# Fitting a nanobody to a lettuce S-protein homolog

An aspartate sits on a helix of the target, an S-protein homolog from Lactuca sativa, where two binding loops of the starting nanobody meet. With the glutamate next to it, it forms an acidic patch bordered by amide side chains and tyrosines.

Target sequence: MCTHACITPKWDLDVINTISDDIFTLIKSRDNNLGNHTLPFNGNYHRSFGERVVGVTPFYSVWWGSRFQTLNLFNEDVEQNYCYIDGMHDSNCYWFVKPDGFYASAYPNPSGDKVYFVQHWN

Starting nanobody: EVQLVESGGGLVEAGGSLRLSCVASGLTSSILSMAWFRQVPGQEREFVSHIYWRSGKTYYADSVKGRFTISRDNAKNAMYLQMNELKPDDTAVYYCAAKTGVSDDGYSPEEYDFWGQGTQVTVSS

Co-folded model of the target and the binder:
Amino acid sequence: MCTHACITPKWDLDVINTISDDIFTLIKSRDNNLGNHTLPFNGNYHRSFGERVVGVTPFYSVWWGSRFQTLNLFNEDVEQNYCYIDGMHDSNCYWFVKPDGFYASAYPNPSGDKVYFVQHWN
Amino acid sequence: EVQLVESGGGLVEAGGSLRLSCVASGLTSSILSMAWFRQVPGQEREFVSHIYWRSGKTYYADSVKGRFTISRDNAKNAMYLQMNELKPDDTAVYYCAAKTGVSDDGYSPEEYDFWGQGTQVTVSS
């Protein structure tokens, strides 16, 4: 039983643009700006986190022309619903930005039953 | 749309047990997590327990830890609450709730999109 010396899981996040056009991303947590990124077709933003910090949940705002969305990039809802692999200590979340919306998976090249629709563009 | 129907409530003596069921229908593939809440007349709905639908990870209010167990059967689109060592303070209407969108907040009623009609649990002394 882990009482006080638990090592929190490490996690990796990827945001992958699958639109044949540029998208613009702003990635931040409440108190930190993690950067602005323009992602071309097949462009990938990758970020590793060594330990999960309580109360710090990164999110991103994404634009494609006049369309936009803001999403929680990683929190417990995202992990447990979209990025969960039974028996793994570390979490990997791959976000796929598509013309019809935003998809997430625990795998970099998921089969259809391993990729999950999360949200539409606004 | 998701429709939720609770069952299994009733009258039980203190120290006894009950098992609540909640069956989901409609667009059940949209469910991210489910929860039990309870309400005493004149009070706000109180969080009881939560389960993530895919992973099965569970959470409990402190007042019920060790006595209540939430579980689910994805094949039947059903969630259960096994309530043991019941106390008169557990008397309430119990509601099944489903969450279909990602949120930042914990287990407040505002996070849940669909609700059942409730089932009465009465614990006599």

All structures and changes in binding described here come from computation, not experiment. Residues are numbered sequentially along each chain, without an antibody numbering scheme.

The aspartate is the target's D77 and the glutamate is E76. The binder's CDR2 lies against both and reaches target Q80, while CDR3 meets D77 and target N72, N75 and Y82. Each variant is made from and compared with the template, the best design so far. Replacements are always in the binder.

## Y52I/S55R/Y59P

Binder Y52 rests against target E76, D77 and Q80 and hydrogen-bonds to D77. S55 bonds to target Q80 and touches Y84, while Y59 bonds to E76. With these replacements, the modelled interaction gets much weaker.

No reliable binding arrangement emerges. Losing both tyrosines plausibly strips the acidic patch of partners, but no single replacement can be blamed.

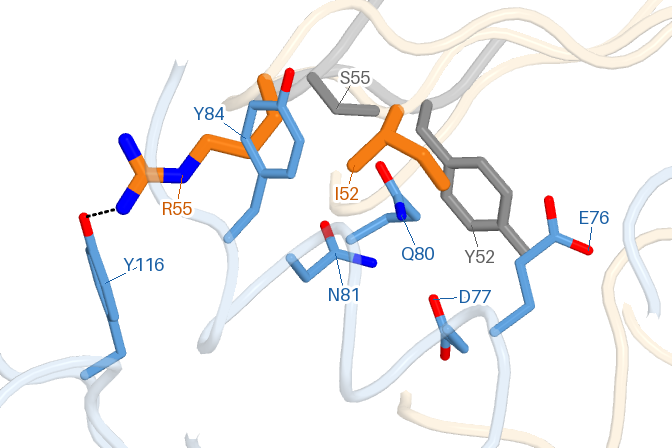
Y52I and S55R near target E76, D77, Q80 and Y84, with old side chains gray, new ones orange and target residues blue. Here and below, any dashes link polar atoms that lie close in one sampled model; a bond that most other predictions lack is treated as absent in the text.

## R54G/Y59F

R54 hydrogen-bonds to the backbone of target N81 and leans on Y116, and Y59 bonds to and lies against target E76. The predicted interaction weakens.

Glycine only grazes target Q80, N81 and Y84, and phenylalanine, lacking the hydroxyl, hardly meets E76. A new backbone hydrogen bond between binder S55 and target Q80 apparently cannot cover these losses.

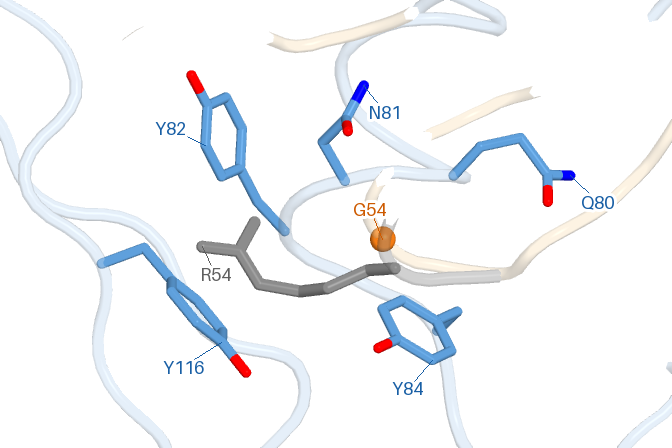
R54G beside target Q80, N81, Y84 and Y116.

## Y52E/R54K/G101H

Y52 bonds to target D77, R54 holds the backbone of target N81, and G101 just brushes D77. This variant is far weaker in the model.

Its position on the target is uncertain. A glutamate at 52 would face the acidic patch, so repulsion is a reasonable suspect.

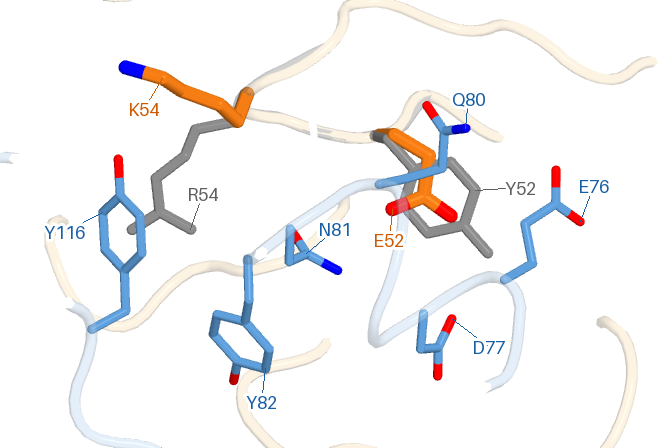
R54K and Y52E laid onto the template's pose, near target E76, D77, N81 and Y116.

## G106R

G106, in CDR3, has no lasting contact with the target. With arginine here, the modelled interaction gets stronger, and the variant becomes the template.

R106 forms a salt bridge with target E76, and binder D104 gains a hydrogen bond to target N75. This lone replacement earns the credit, probably because a long, positive side chain reaches the acidic patch without sacrificing an existing contact.

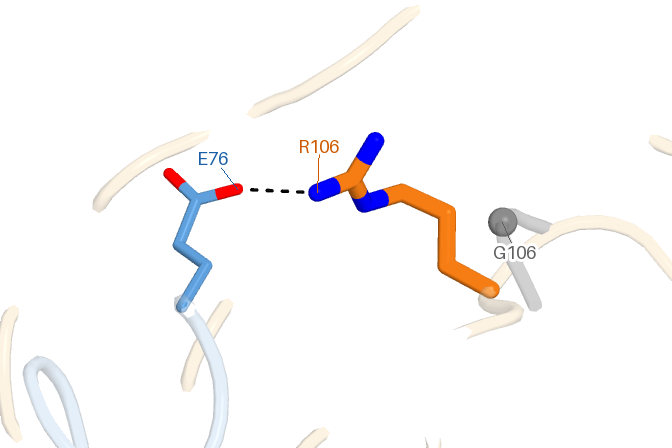
G106R and target E76.

## S55T/G101Q

S55 bonds to target Q80 and touches Y84, while G101 skims target D77. Predicted binding strengthens, and both replacements are carried forward.

T55 keeps serine's contacts and also nestles against Q80, plausibly through its extra methyl group. Q101 still only skims D77. Elsewhere, binder D104 regains its starting hydrogen bond to target N72, and binder R54 loses some packing against N81. Threonine offers the more visible explanation, though the two replacements are not separated here.

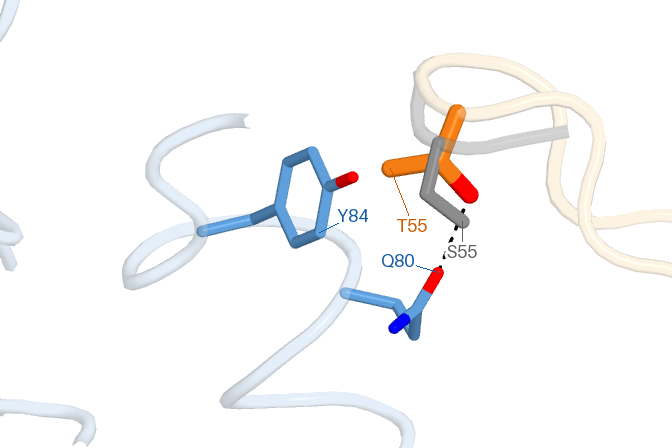
S55T with target Q80 and Y84.

## K57Y/Y59H/V102I

K57 makes a salt bridge with target E76 and touches Q80, Y59 bonds to E76, and V102 sits among target N72, D77, V78 and Y82. The result is a stronger modelled interaction, so all three join the template.

Y57 lies across E76 and Q80, H59 keeps a hydrogen bond to E76, and binder Y52 gains a bond to that glutamate. I102 touches D77 and Y82. With binder R106 already pairing with E76, a ring at 57 may be more useful than another charge.

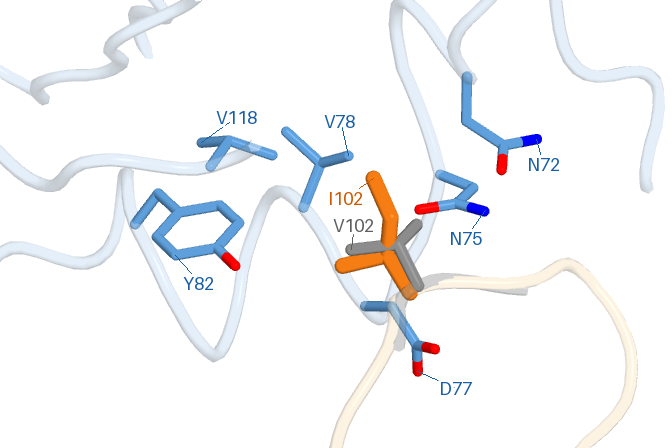
V102I among target N72, D77, V78 and Y82.

## Y52N/K99R/S103M

All three old residues engage target D77: Y52 by a hydrogen bond, K99 by a salt bridge, and S103 through its backbone, which also bonds to target N75. The computed interaction weakens sharply.

The model cannot place this variant with confidence. Although arginine preserves the charge at 99, reshaping so many partners of D77 probably spoils the fit around it.

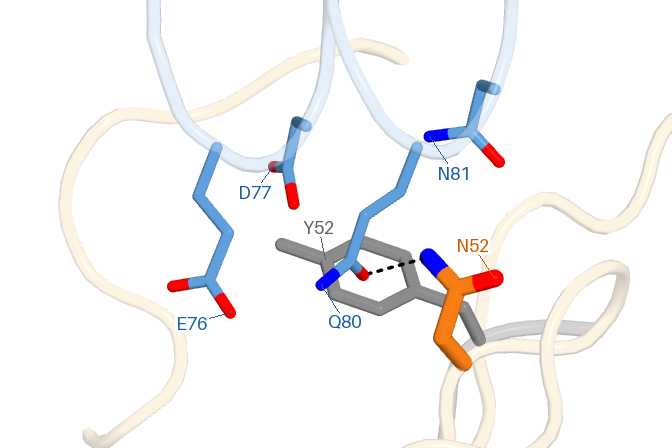
Y52N facing target E76, D77, Q80 and N81.

## R54L/T55Y/Y57K

R54 now bonds to target Y116 and to the backbone of N81 and Y84. T55 bonds to target Q80, and Y57 covers E76 and Q80. Modelled binding comes out weaker.

K57 restores its salt bridge with E76, and binder Y52 gains a bond to the D77 backbone. However, L54 scarcely reaches Q80 and N81, and Y55 touches Y84 without bonding to Q80. The lost hydrogen bonds likely outweigh the gains.

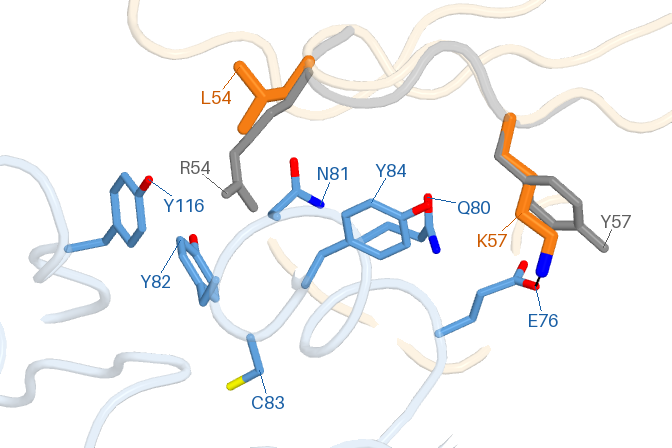
R54L and Y57K near target E76, Q80, N81, Y84 and Y116.

## Y57K/R106P

Y57 rests on target E76 and Q80, and R106 pairs with E76. Replacing them weakens the predicted interaction.

K57 touches the same residues and forms a salt bridge with E76, while P106 merely grazes target D77. A charge at 57 thus seems a poor substitute for arginine at 106, although the missing ring or proline's constraint on the loop may also matter.

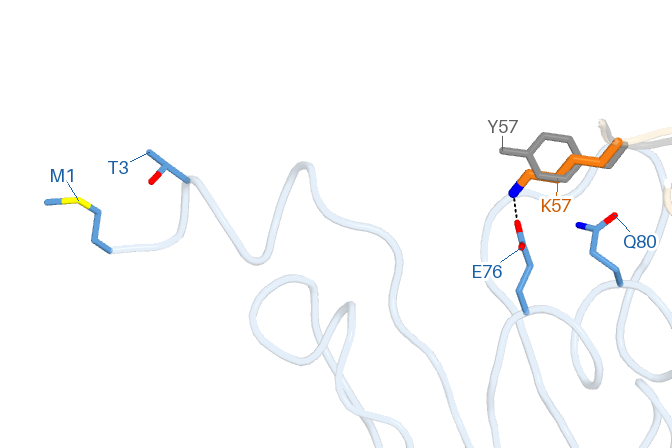
Y57K with target M1, T3, E76 and Q80.

## Y52I/S103E/D104I

Y52 hydrogen-bonds to target E76 and D77, the S103 backbone to target N75 and D77, and D104 to target N72 and N75. Here the modelled interaction is much weaker.

There is no dependable structure to inspect. Isoleucine side chains cannot make hydrogen bonds, and glutamate would bring negative charge toward D77, so each replacement could contribute.

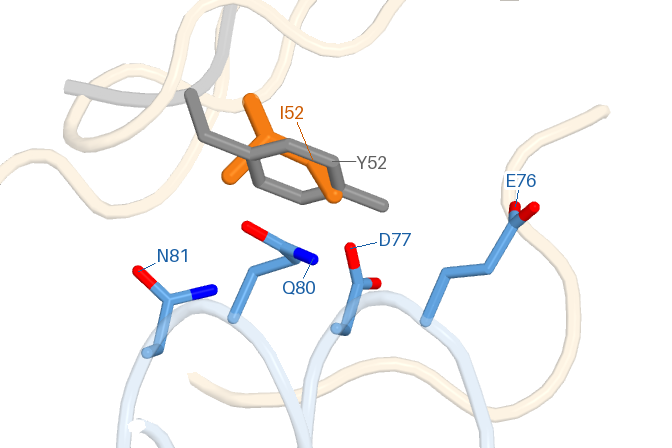
Y52I beside target E76, D77, Q80 and N81.

## K99E/I102R/D104Q

K99 pairs with target D77, I102 lies against target D77 and Y82, and D104 bonds to N72 and N75. Predicted binding becomes far weaker.

Neither E99 nor R102 holds a steady contact, and Q104 keeps only the bond to N72. Binder S103 loses its backbone bonds to N75 and D77, although binder Y52 gains contact with target N81. Reversing the charge beside D77 may help push CDR3 away, affecting even an unchanged residue.

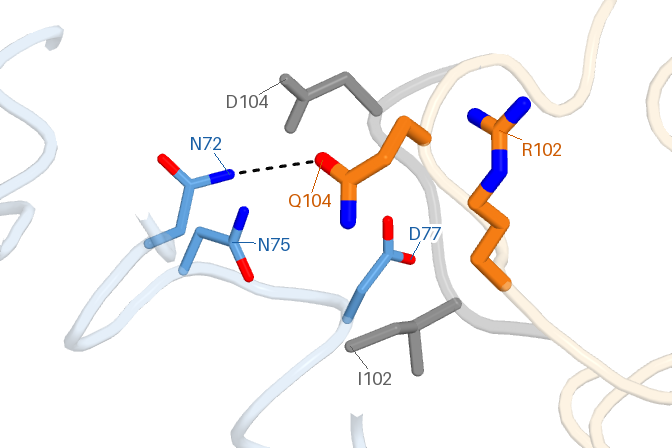
I102R and D104Q near target N72, N75 and D77, with the template laid onto the variant's pose.

## I102R/S103R/D104V

This stretch of CDR3 touches target Y82 and hydrogen-bonds to N72, N75 and D77. A large weakening follows in the model.

The variant finds no convincing placement. Positive charge alone appears insufficient near this acidic patch, perhaps because the loop needs a particular shape to present its backbone.

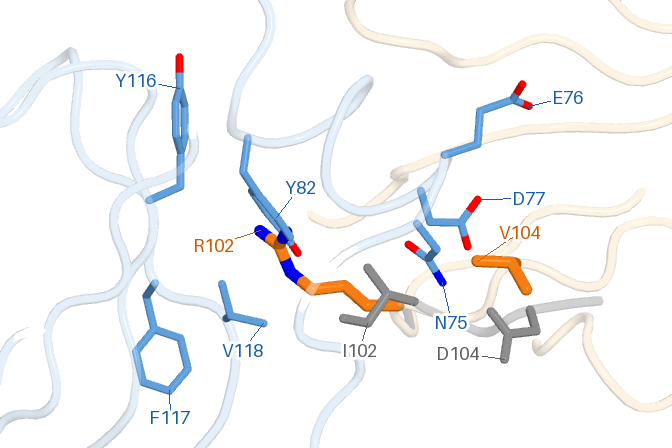
I102R and D104V laid onto the template's pose, near target N75, D77, Y82 and V118.

## L32H/D104P

L32, in CDR1, touches target N81, and D104 bonds to target N72 and N75. The modelled interaction gets much weaker.

H32 keeps the N81 contact and adds packing and a hydrogen bond with target Y82. P104, however, hardly reaches N75, binder S103 loses its bond to N75, and binder R54 stops leaning on target Y116. Proline is the likelier cause, but histidine's own effect is unknown.

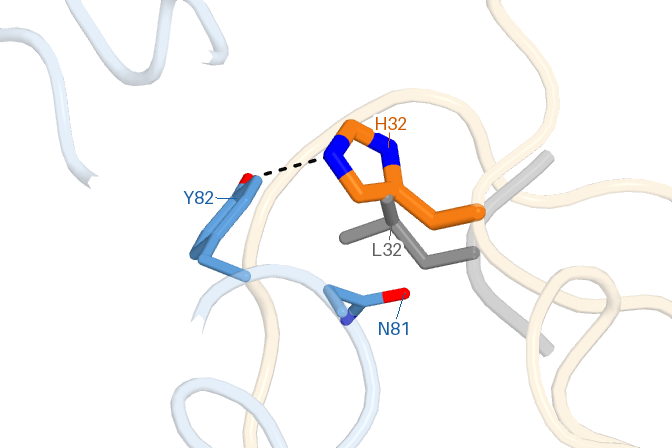
L32H with target N81 and Y82.

## Y52K/Y57K

Both tyrosines lie against target E76 and Q80, and Y52 also bonds to E76 and D77. With lysines instead, the computed interaction is far weaker.

No trustworthy arrangement results. Earlier variants carrying Y57K still dock, which points toward position 52, where a flexible, charged chain probably cannot replace a ring and hydroxyl.

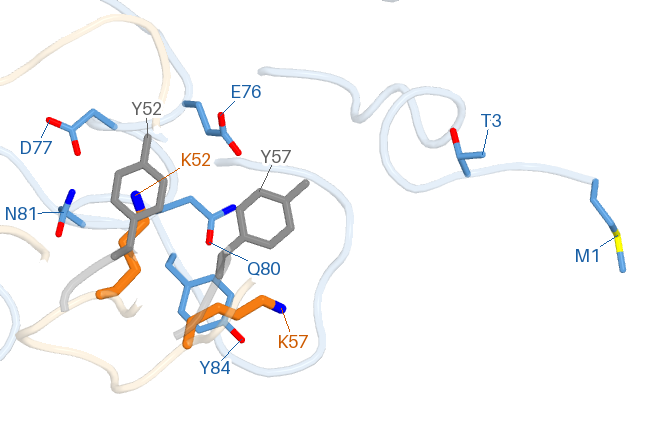
Y52K and Y57K near target E76, D77 and Q80.

## Y52F/R54P

Y52 bonds to the target's acidic pair, and R54 to target N81, Y84 and Y116. The predicted interaction weakens greatly.

The new contacts cannot be read reliably. Phenylalanine removes the bonding hydroxyl, while proline removes arginine's donors and may bend CDR2, so this variant does not isolate the hydroxyl's value.

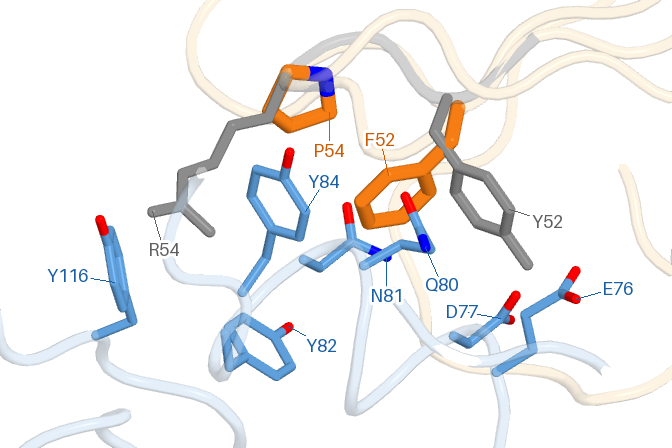
R54P and Y52F laid onto the template's pose, near target E76, D77, N81, Y84 and Y116.

## T55S/S103D

T55 bonds to target Q80 and touches Q80 and Y84, and the S103 backbone bonds to target N75 and D77. In the model, binding is much weaker.

S55 retains threonine's contacts. D103 keeps the backbone bond to D77 but loses that to N75, and brings its negative charge close to D77. Binder D104 gains packing against N75 but loses its bond to target N72. Repulsion at 103 is the most plausible cause.

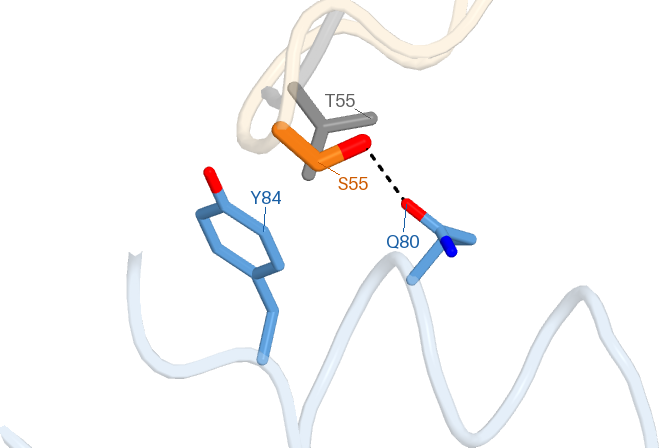
T55S beside target Q80 and Y84.

## R54F/D104Y

R54 bonds to target N81, Y84 and Y116, and D104 to target N72 and N75. The aromatic replacements leave the modelled interaction far weaker.

No clear binding mode emerges. Bulky rings probably cannot reproduce these polar contacts in CDR2 and CDR3.

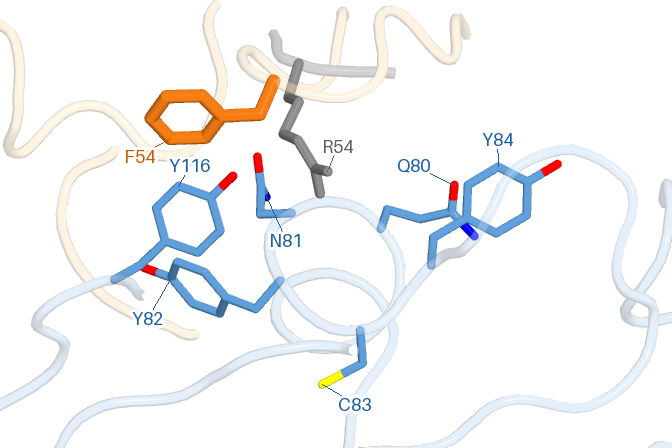
R54F near target N81, Y84 and Y116.

## The resulting design and what the target wants

The best design overall carries S55T/K57Y/Y59H/G101Q/V102I/G106R. Its predicted interaction is much stronger than that of the starting nanobody, and its interface is modelled with moderate confidence.

Final sequence: EVQLVESGGGLVEAGGSLRLSCVASGLTSSILSMAWFRQVPGQEREFVSHIYWRTGYTHYADSVKGRFTISRDNAKNAMYLQMNELKPDDTAVYYCAAKTQISDDRYSPEEYDFWGQGTQVTVSS

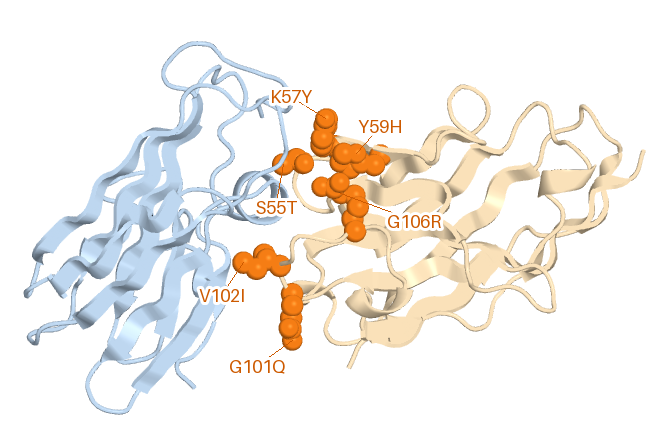
The final complex, with the target pale blue, the binder pale orange and side chains that differ from the start as orange spheres.

The predictions favor surrounding target E76 and D77 with well-placed partners: tyrosine at binder position 52 bonding to both, lysine at 99 pairing with D77, and arginine at 106 pairing with E76. A ring at 57 and a hydrogen-bonding side chain at 59 complete the cover of E76. Only G106R is tested alone, so the other preferences are inferred from combinations.

Around that patch, the models favor arginine at 54 for the target's backbone and Y116, and a small hydroxyl-bearing residue at 55 for target Q80. In CDR3, they favor a branched hydrophobic residue at 102 against target Y82, serine at 103 with its backbone bonded to N75 and D77, and aspartate at 104 for N72 and N75.

The predictions argue against acidic residues at 52, 99 or 103, prolines at contact positions, and replacing Y52, R54 or D104, since every variant that does so is weaker in the model. Added positive charge appears to help where it reaches the acidic patch while leaving existing contacts intact.